The target is the WYL domain-containing protein from Acidobacteriota bacterium, possibly one domain of it: MVDAMELQSACDASLRFAIENKRLVCFLYNSKWRVAEPHDYGVKHGASRLLVYQVRGESSGIVRGWKLLDTAKIDQLAVLEATFRGTRGRPDQHHIHWDELFARVR
The starting binder, a 75-residue minibinder and the first reference: MIERIVEEVIRELAPDADPAKRRLLRFMLRRALRAYLAKHPDATPAEAKRYAEDVYRANADMVDDPEVYDLLPLQ

Structure prediction before any mutation:
Amino acid sequence: MVDAMELQSACDASLRFAIENKRLVCFLYNSKWRVAEPHDYGVKHGASRLLVYQVRGESSGIVRGWKLLDTAKIDQLAVLEATFRGTRGRPDQHHIHWDELFARVR
Amino acid sequence: MIERIVEEVIRELAPDADPAKRRLLRFMLRRALRAYLAKHPDATPAEAKRYAEDVYRANADMVDDPEVYDLLPLQ
């Protein structure tokens, strides 16, 4: 069993801060820059993960919506000054089960 | 080395970029190269430059989005 402290992301403090303050984030993921709303951060299926609503980044019409990311693959995370409105609704937050939830936007 | 590669890529692929776009490109490419080189410490300058070119092309829509200029800490 992996210690919960070992499952925290290297970006742990920044993610908690951004979620608590409803700040947008930008980051590099799979060589593409993203701008997103960070909603849930925690452990799921034995790995640290971040649920975001992506608002900018990928080209083509695929792009905007919920993404569940592996925080180990998030690079160059920056917490932006811009904010978002907060949760998009608890019943509509994808009914994702978390093994451990570190932070969730309200 | 990173700064030289970034300026070469901007000069070659975005020669008409205005100052705001150049600042955005420097932000994006510098950080992408830093992440790449941390994972590939034996990369040659040519390999790093090819990666920076690939990042520029993969993010073309974002670099031309004027709202992105206002969102990012481009200093």
């Amino acid at each position: 069993m992996v210690d919960a402290m070992e499952l925290q992301s290297a970006c742990d403090a920044s993610l908690r801060f951004a979620i608590e303050n409803k700040r947008l984030v930008c980051f590099l993921y799979n060589s593409k820059w993203r701008v997103a709303e960070p909603h849930d951060y925690g452990v799921k299926h034995g790995a640290s993960r971040l649920l975001v609503y992506q608002v900018r980044g990928e080209s083509s019409g695929i792009v905007r919506g919920w993404k569940l990311l592996d925080t180990a693959k998030i690079d160059q995370l920056a917490v932006l000054e811009a904010t978002f409105r907060g949760t998009r609704g608890r019943p509509d937050q994808h009914h994702i089960h978390w093994d451990e939830l570190f932070a969730r936007v309200r | 080395m990173i700064e030289r590669i970034v300026e070469e890529v901007i000069r070659e692929l975005a020669p008409d970029a205005d100052p705001a776009k150049r600042r955005l490109l420097r932000f994006m490419l510098r950080r992408a190269l830093r992440a790449y080189l941390a994972k590939h410490p034996d990369a040659t300058p040519a390999e790093a430059k090819r990666y920076a070119e690939d990042v520029y092309r993969a993010n073309a829509d974002m670099v031309d989005d004027p709202e992105v200029y206002d969102l990012l800490p481009l200093q």

Everything said below about structure or binding is predicted from modelled complexes of target and binder; none of it is measured.

### Mutant 1: R31G

The outcome of R31G is a predicted loss of binding to the target, so the starting design remains the reference. Arg31 sits on the binder's helix 2, where it packs against target Trp33 and Gln76 and hydrogen-bonds to both the side chain and the backbone of Gln76. The mutant has no reliable modelled placement, so its new contacts can't be read. Glycine has no side chain to replace any of these interactions, which probably accounts for the loss.

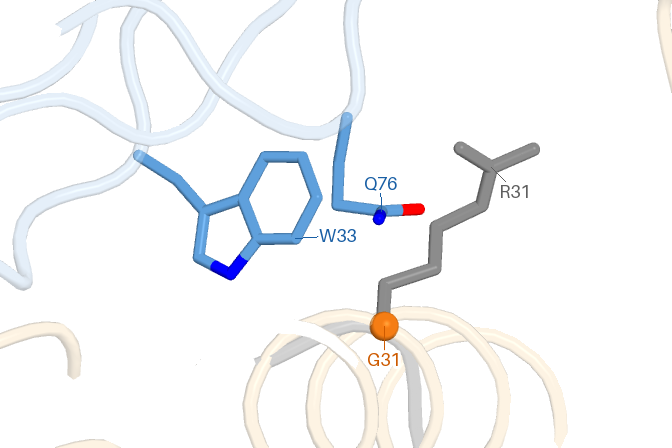
R31G laid onto the earlier pose, with the old side chain gray, the new one orange, and target Trp33 and Gln76 blue. Here and below, any dashes link polar atoms that lie close in one sampled model; the description keeps to bonds found in a majority of the models.

### Mutant 2: D65E

It seems that the D65E variant binds the target less strongly than the reference, as far as the model can predict, and it is not carried forward. Asp65 lies in the loop after helix 3 and forms a salt bridge with target Arg56. Glutamate keeps the negative charge but is longer, and the model doesn't settle on a pose for it. The likely reading is that the shorter acid suits this spot better.

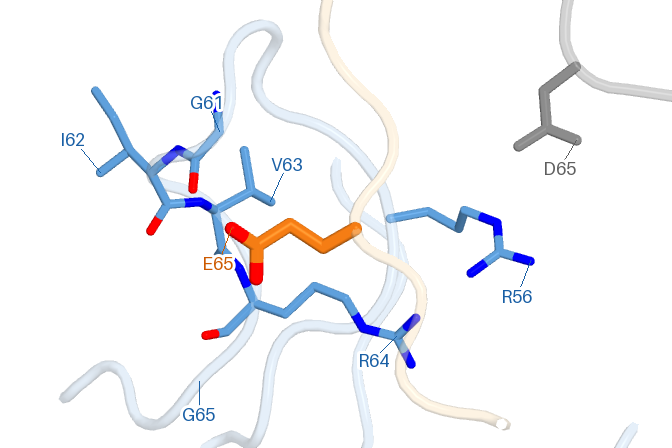
D65E laid onto the earlier pose, near target Arg56.

### Mutant 3: A38R

Put simply, A38R makes this binder stick to the target more tightly in the prediction, and it becomes the new reference. Ala38, on helix 2, has no steady contact with the target. Arg38 forms a salt bridge with target Asp75, and this added pairing of opposite charges probably helps. Elsewhere, the backbone of binder Asp61 now hydrogen-bonds to target Glu58, although the two acids also sit close together with like charges, and binder Met62 packs against target Gly57.

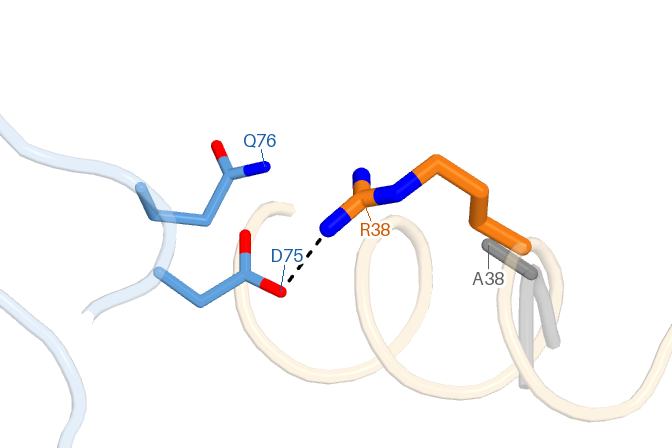
A38R, with target Asp75 and Gln76.

### Mutant 4: A60Q

The outcome of A60Q is a predicted gain in binding to the target, and the mutation is kept. Residue 60 is on helix 3, at the edge of the interface. Alanine only grazes target Glu58, and glutamine does the same. Glutamine is larger and polar, but the contacts barely change and don't explain the gain.

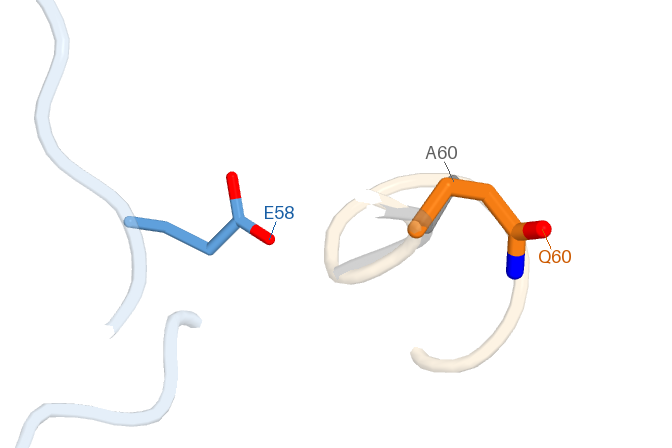
A60Q, beside target Glu58.

### Mutant 5: R31H, R34K

It seems that the R31H, R34K variant binds the target far less strongly than the reference, by prediction, and both mutations are dropped. In the current reference, Arg31 still packs on target Trp33 and Gln76, but its hydrogen bonds to Gln76 are no longer seen. Arg34, also on helix 2, touches Gln76 only lightly. Neither new side chain has a dependable position. Histidine is shorter than arginine and may cover less of Trp33, but the two mutations can't be separated.

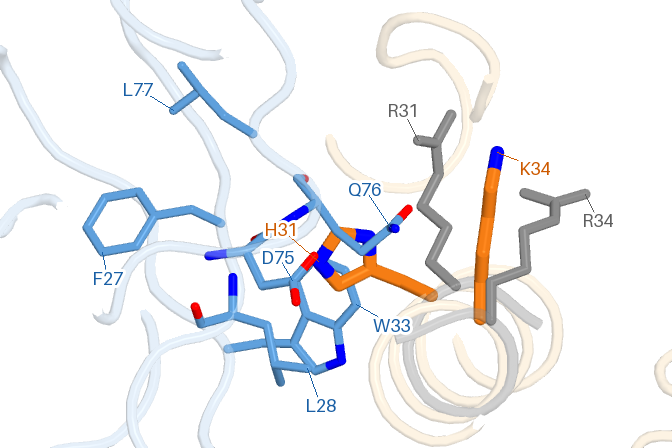
R31H and R34K laid onto the earlier pose, near target Trp33 and Gln76.

### Mutant 6: F27Y, A35H

Put simply, F27Y with A35H makes this binder stick to the target much less tightly, according to the prediction, and the reference is unchanged. Both positions are on helix 2. Phe27 packs against target Trp33, and the small Ala35 packs against target Asp75. Tyrosine brings a polar hydroxyl to an aromatic contact, while histidine puts a bulky ring where alanine fits. Either could be at fault, and the model offers no clear pose to decide between them.

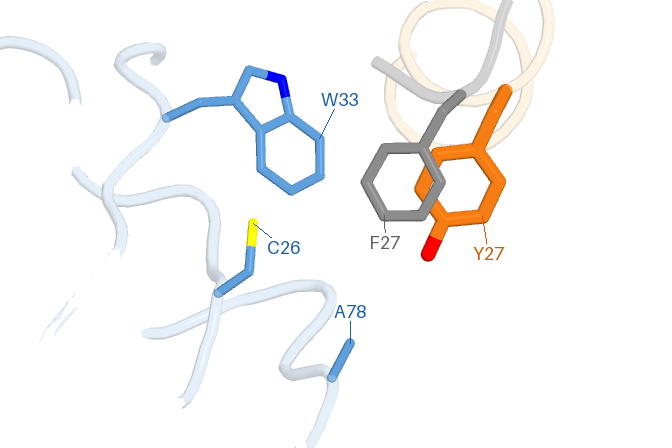
F27Y laid onto the earlier pose, with target Cys26, Trp33 and Ala78.

### Mutant 7: D65E, L72Y

The outcome of D65E with L72Y is a large predicted loss of binding to the target, so neither is retained. Asp65 still holds its salt bridge with target Arg56. Leu72, in the C-terminal loop, packs on target Cys26 and Leu80, a greasy patch. D65E has already been predicted to weaken binding by itself, against an earlier reference. Tyrosine, larger and partly polar, may add to the harm at 72, but this pair doesn't isolate it.

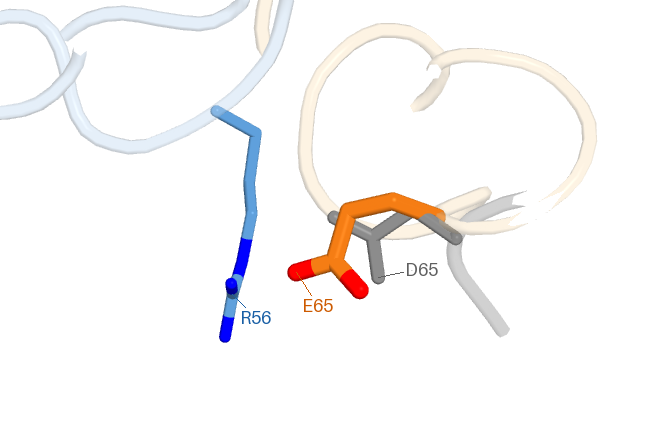
D65E laid onto the earlier pose, near target Arg56.

### Mutant 8: K21A

It seems that the K21A variant binds the target far less strongly than the reference, in the model's prediction, and Lys21 stays. This residue is on helix 2 and has no steady contact with the target. The mutation removes a long, charged side chain, but nothing at the interface explains so large an effect.

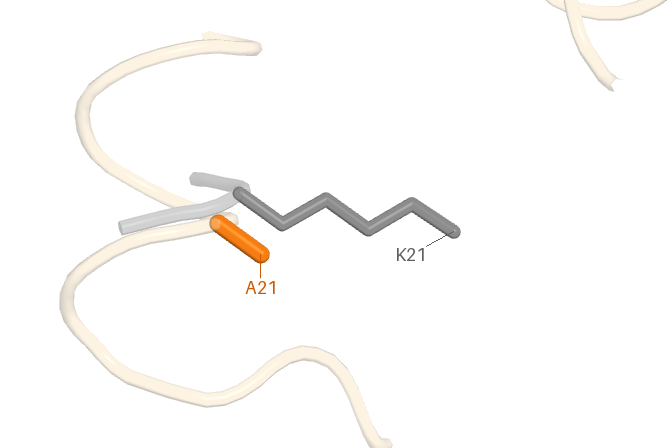
K21A laid onto the earlier pose, with no target residue close enough to draw.

### Mutant 9: V55M

Put simply, V55M makes this binder stick to the target much less tightly in the prediction, and valine is kept. Val55 is on helix 3 and makes only slight contact with target Trp33. Methionine is also hydrophobic but longer, so a lack of room is a reasonable guess. The mutant's contacts are too uncertain to confirm it.

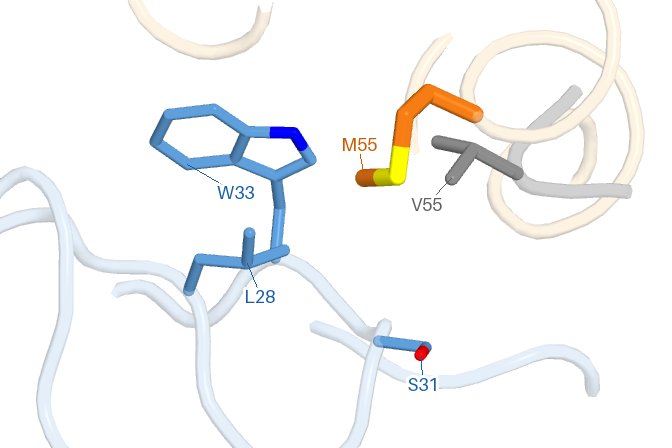
V55M, with target Leu28, Ser31 and Trp33.

### Mutant 10: V55F, A58D

The outcome of V55F with A58D is a large predicted loss of binding to the target, and the reference stands. Val55 grazes target Trp33; Ala58, one helical turn further along helix 3, lightly touches target Ser31, Lys32 and Glu58. Phenylalanine is much bulkier than valine, and aspartate brings a negative charge near Glu58. Both are plausible problems, but the pair can't show which matters more.

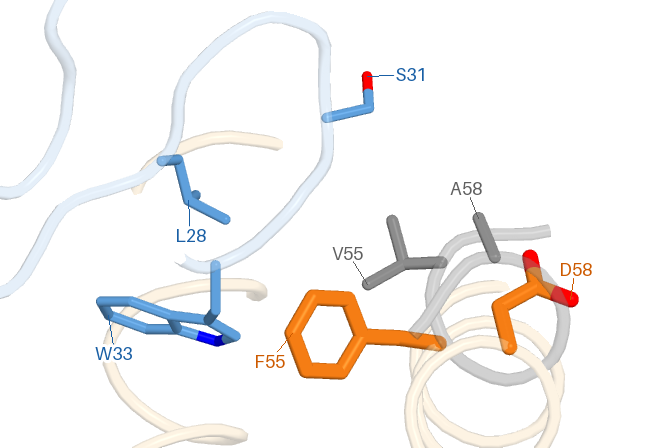
V55F and A58D, with target Leu28, Ser31 and Trp33.

### Mutant 11: Y51I

It seems that the Y51I variant binds the target far less strongly than the reference, again by prediction, and Tyr51 remains. Tyr51, on helix 3, hydrogen-bonds to target Ser31. Isoleucine's side chain can't form a hydrogen bond, so losing that link is the likeliest cause. No firm pose emerges for the mutant.

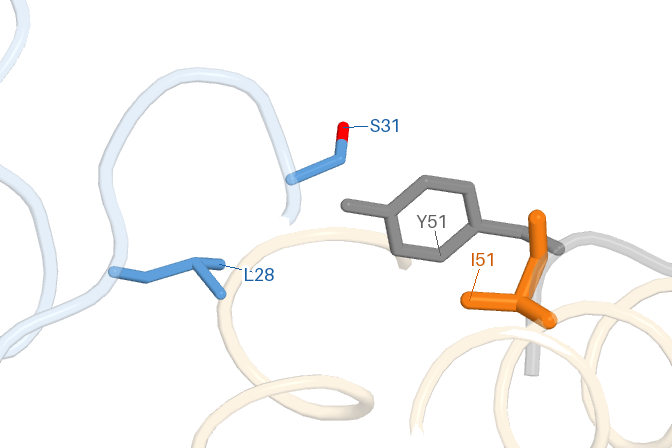
Y51I, with target Leu28 and Ser31.

### Mutant 12: R31P

Put simply, R31P makes this binder stick to the target much less tightly, the model predicts, and the mutation is rejected. Arg31 packs on target Trp33 and Gln76 from within helix 2. Proline tends to disrupt a helix when placed inside one, so the damage may reach well beyond this side chain.

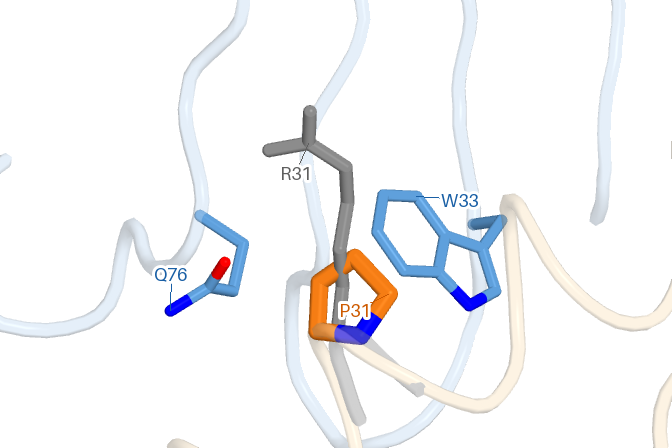
R31P laid onto the earlier pose, with target Trp33 and Gln76.

### Mutant 13: M62V

The outcome of M62V is a large predicted loss of binding to the target, and methionine stays in the reference. Met62, near the end of helix 3, packs on target Trp33 and Gly57, and its backbone hydrogen-bonds to target Glu58. Valine is shorter and branches right beside the backbone, a shape that may fit poorly here. The mutant's own contacts can't be trusted enough to test this.

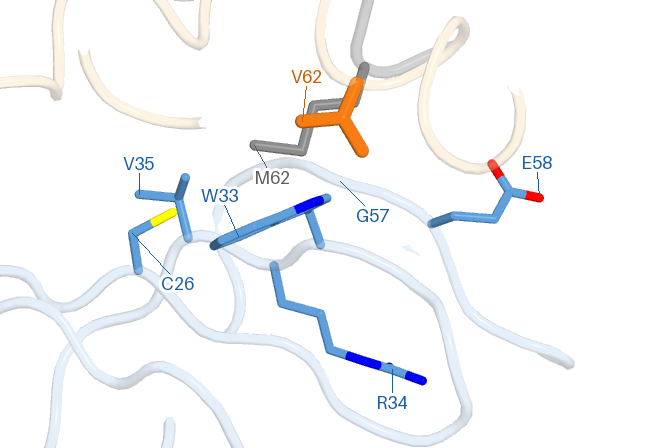
M62V, with target Trp33, Gly57 and Glu58 among its neighbors.

### Mutant 14: R31G

It seems that the R31G variant, now tried on the reference carrying A38R and A60Q, binds the target more strongly than that reference, by prediction. It is carried forward. Arg31 packs on target Trp33 and Gln76; Gly31 only brushes Leu28, Trp33 and Gln76. Binder Asp65 gains packing on target Arg56, while binder Asn59 loses packing on Trp33. The same mutation is predicted to weaken the starting design, where Arg31 also hydrogen-bonds to Gln76. With those bonds already absent, glycine probably has less to give up.

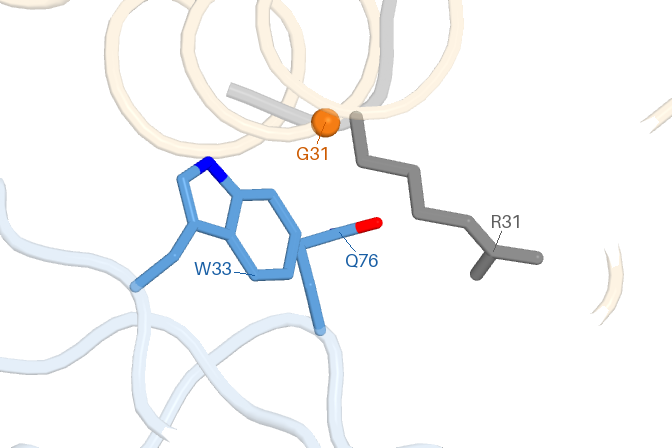
R31G in the newer background, with target Trp33 and Gln76.

### Mutant 15: V63I, D64N

Put simply, V63I with D64N makes this binder stick to the target more tightly in the prediction, and both mutations join the reference. They are neighbors near the end of helix 3, and neither position has a steady target contact before or after. Isoleucine is slightly larger than valine, and asparagine removes a negative charge, but the contacts explain nothing here and the credit can't be divided.

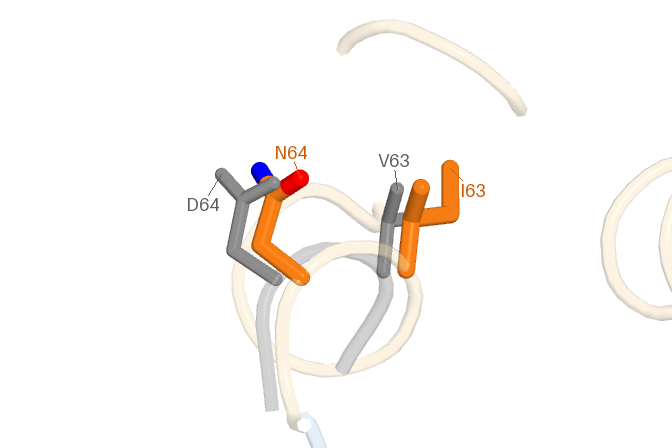
V63I and D64N, with no target residue close enough to draw.

### Mutant 16: L24A

The outcome of L24A is no real change in predicted binding to the target, so the reference keeps Leu24. This helix 2 residue has no steady contact with the target, and neither does its alanine replacement. Farther away, binder Pro73 starts packing on target Leu80 as binder Leu72 stops, and binder Glu67 no longer packs on target Arg56. These shifts bring no clear net effect.

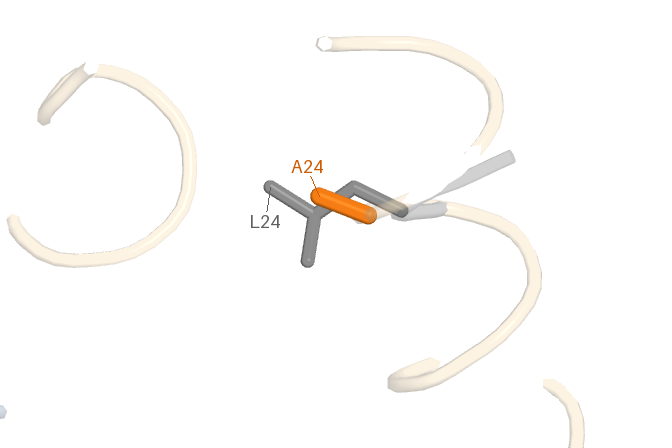
L24A, with no target residue close enough to draw.

### Mutant 17: K39R, M62A

It seems that the K39R, M62A variant binds the target more strongly than the reference, as predicted, and it becomes the new reference. On helix 2, Lys39 only skims target Asp75, whereas Arg39 forms a salt bridge with it and hydrogen-bonds to the backbone of target Ala72. On helix 3, Met62 packs on target Trp33, Val35 and Gly57; Ala62 packs on Gly57 and Glu58 and keeps the backbone hydrogen bond to Glu58. Arginine's new polar contacts probably help, but the share due to alanine is unknown. Packing on target Leu80 also passes from binder Leu72 to Pro73.

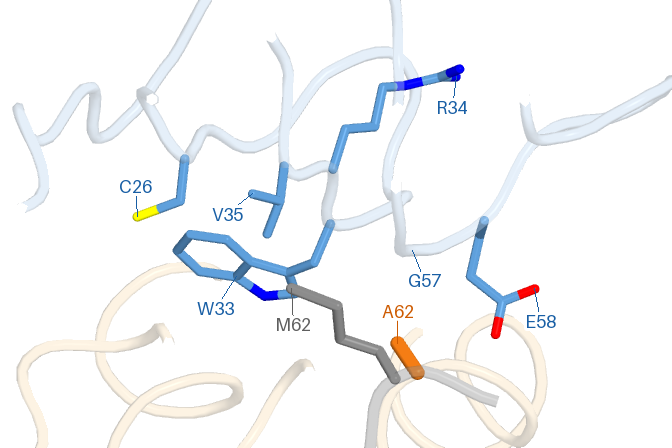
M62A, with target Trp33, Val35, Gly57 and Glu58 among its neighbors.

### Mutant 18: L71I

Put simply, L71I makes this binder stick to the target much less tightly, by the model's prediction, and Leu71 is kept. Leu71, on helix 4, lightly touches target Leu24, Val35, Arg56, Leu80 and Ala82. Isoleucine has the same size and greasiness but a different shape, so fit is the probable issue, though such light contacts hardly account for so large a loss.

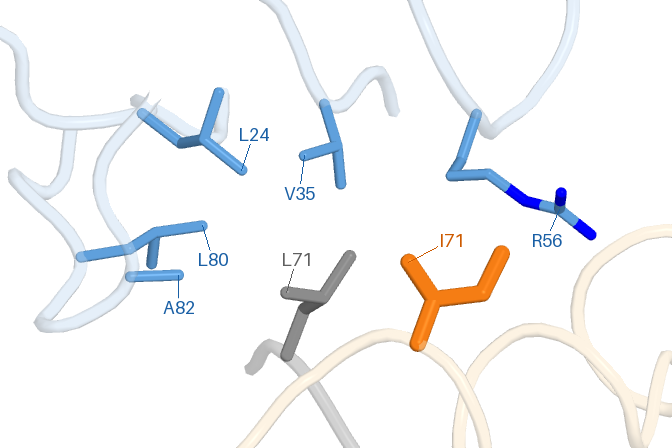
L71I laid onto the earlier pose, with target Leu24, Val35, Arg56, Leu80 and Ala82.

### Mutant 19: R39F, A62N

The outcome of R39F with A62N is a large predicted loss of binding to the target, and the reference is unchanged. Arg39 has its salt bridge with target Asp75 and its hydrogen bond to the backbone of Ala72; phenylalanine can make neither through its side chain. Ala62 packs on target Gly57 and Glu58, where asparagine is larger and polar. Losing the charge at 39 is a likely contributor, but the two effects are not separated.

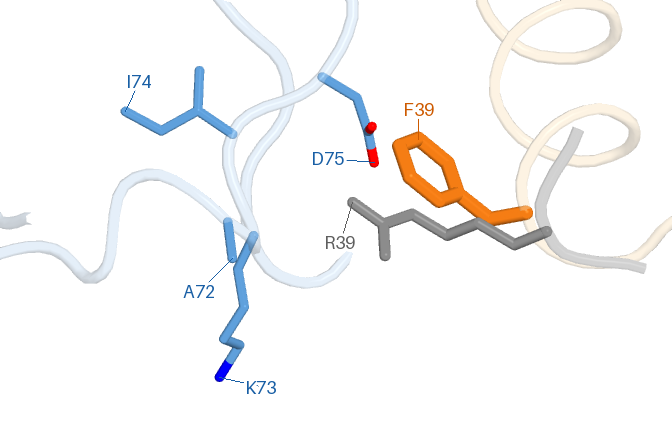
R39F laid onto the earlier pose, with target Ala72, Lys73, Ile74 and Asp75.

### The final design

The last reference, from mutant 17, is the best overall and is predicted to bind far more strongly than the starting design. It carries R31G, A38R, K39R, A60Q, M62A, V63I and D64N: MIERIVEEVIRELAPDADPAKRRLLRFMLRGALRAYLRRHPDATPAEAKRYAEDVYRANQDAINDPEVYDLLPLQ

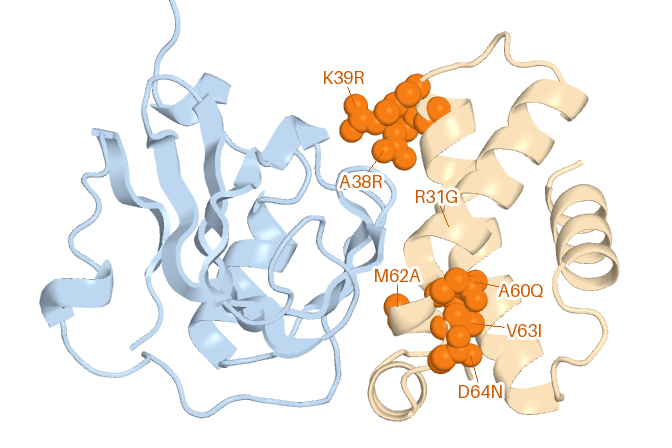
The whole final complex, target pale blue and binder pale orange, with the side chains that differ from the start as orange spheres.

### What this target wants from a binder

The predictions favor positive charge facing target Asp75. Arginine at 38 helps by itself, and arginine at 39 appears in a winning pair, while replacing it with phenylalanine belongs to a losing one. Facing target Arg56, they favor an acid, and specifically aspartate at 65: glutamate loses both alone and alongside L72Y. Glu67 also pairs with Arg56 but is never varied.

Around target Trp33, the binder presents Phe27 and Met28, with valine at 55. Both larger replacements at 55 lose, though one comes with A58D. Tyr51 should keep its hydrogen bond to target Ser31. Near target Gly57 and Glu58, alanine at 62 is the current choice; valine fails there alone and asparagine fails in a pair, so small and unbranched looks safest. Extra negative charge near Glu58 is best avoided.

Position 31 depends on its surroundings: glycine is favored only in the later background, and proline is predicted to be harmful. The C-terminal loop should stay greasy toward target Cys26 and Leu80, through Leu72 and Pro73. Finally, few contacts doesn't mean free to change: Lys21 and Leu71 appear costly to replace, while Leu24 tolerates alanine.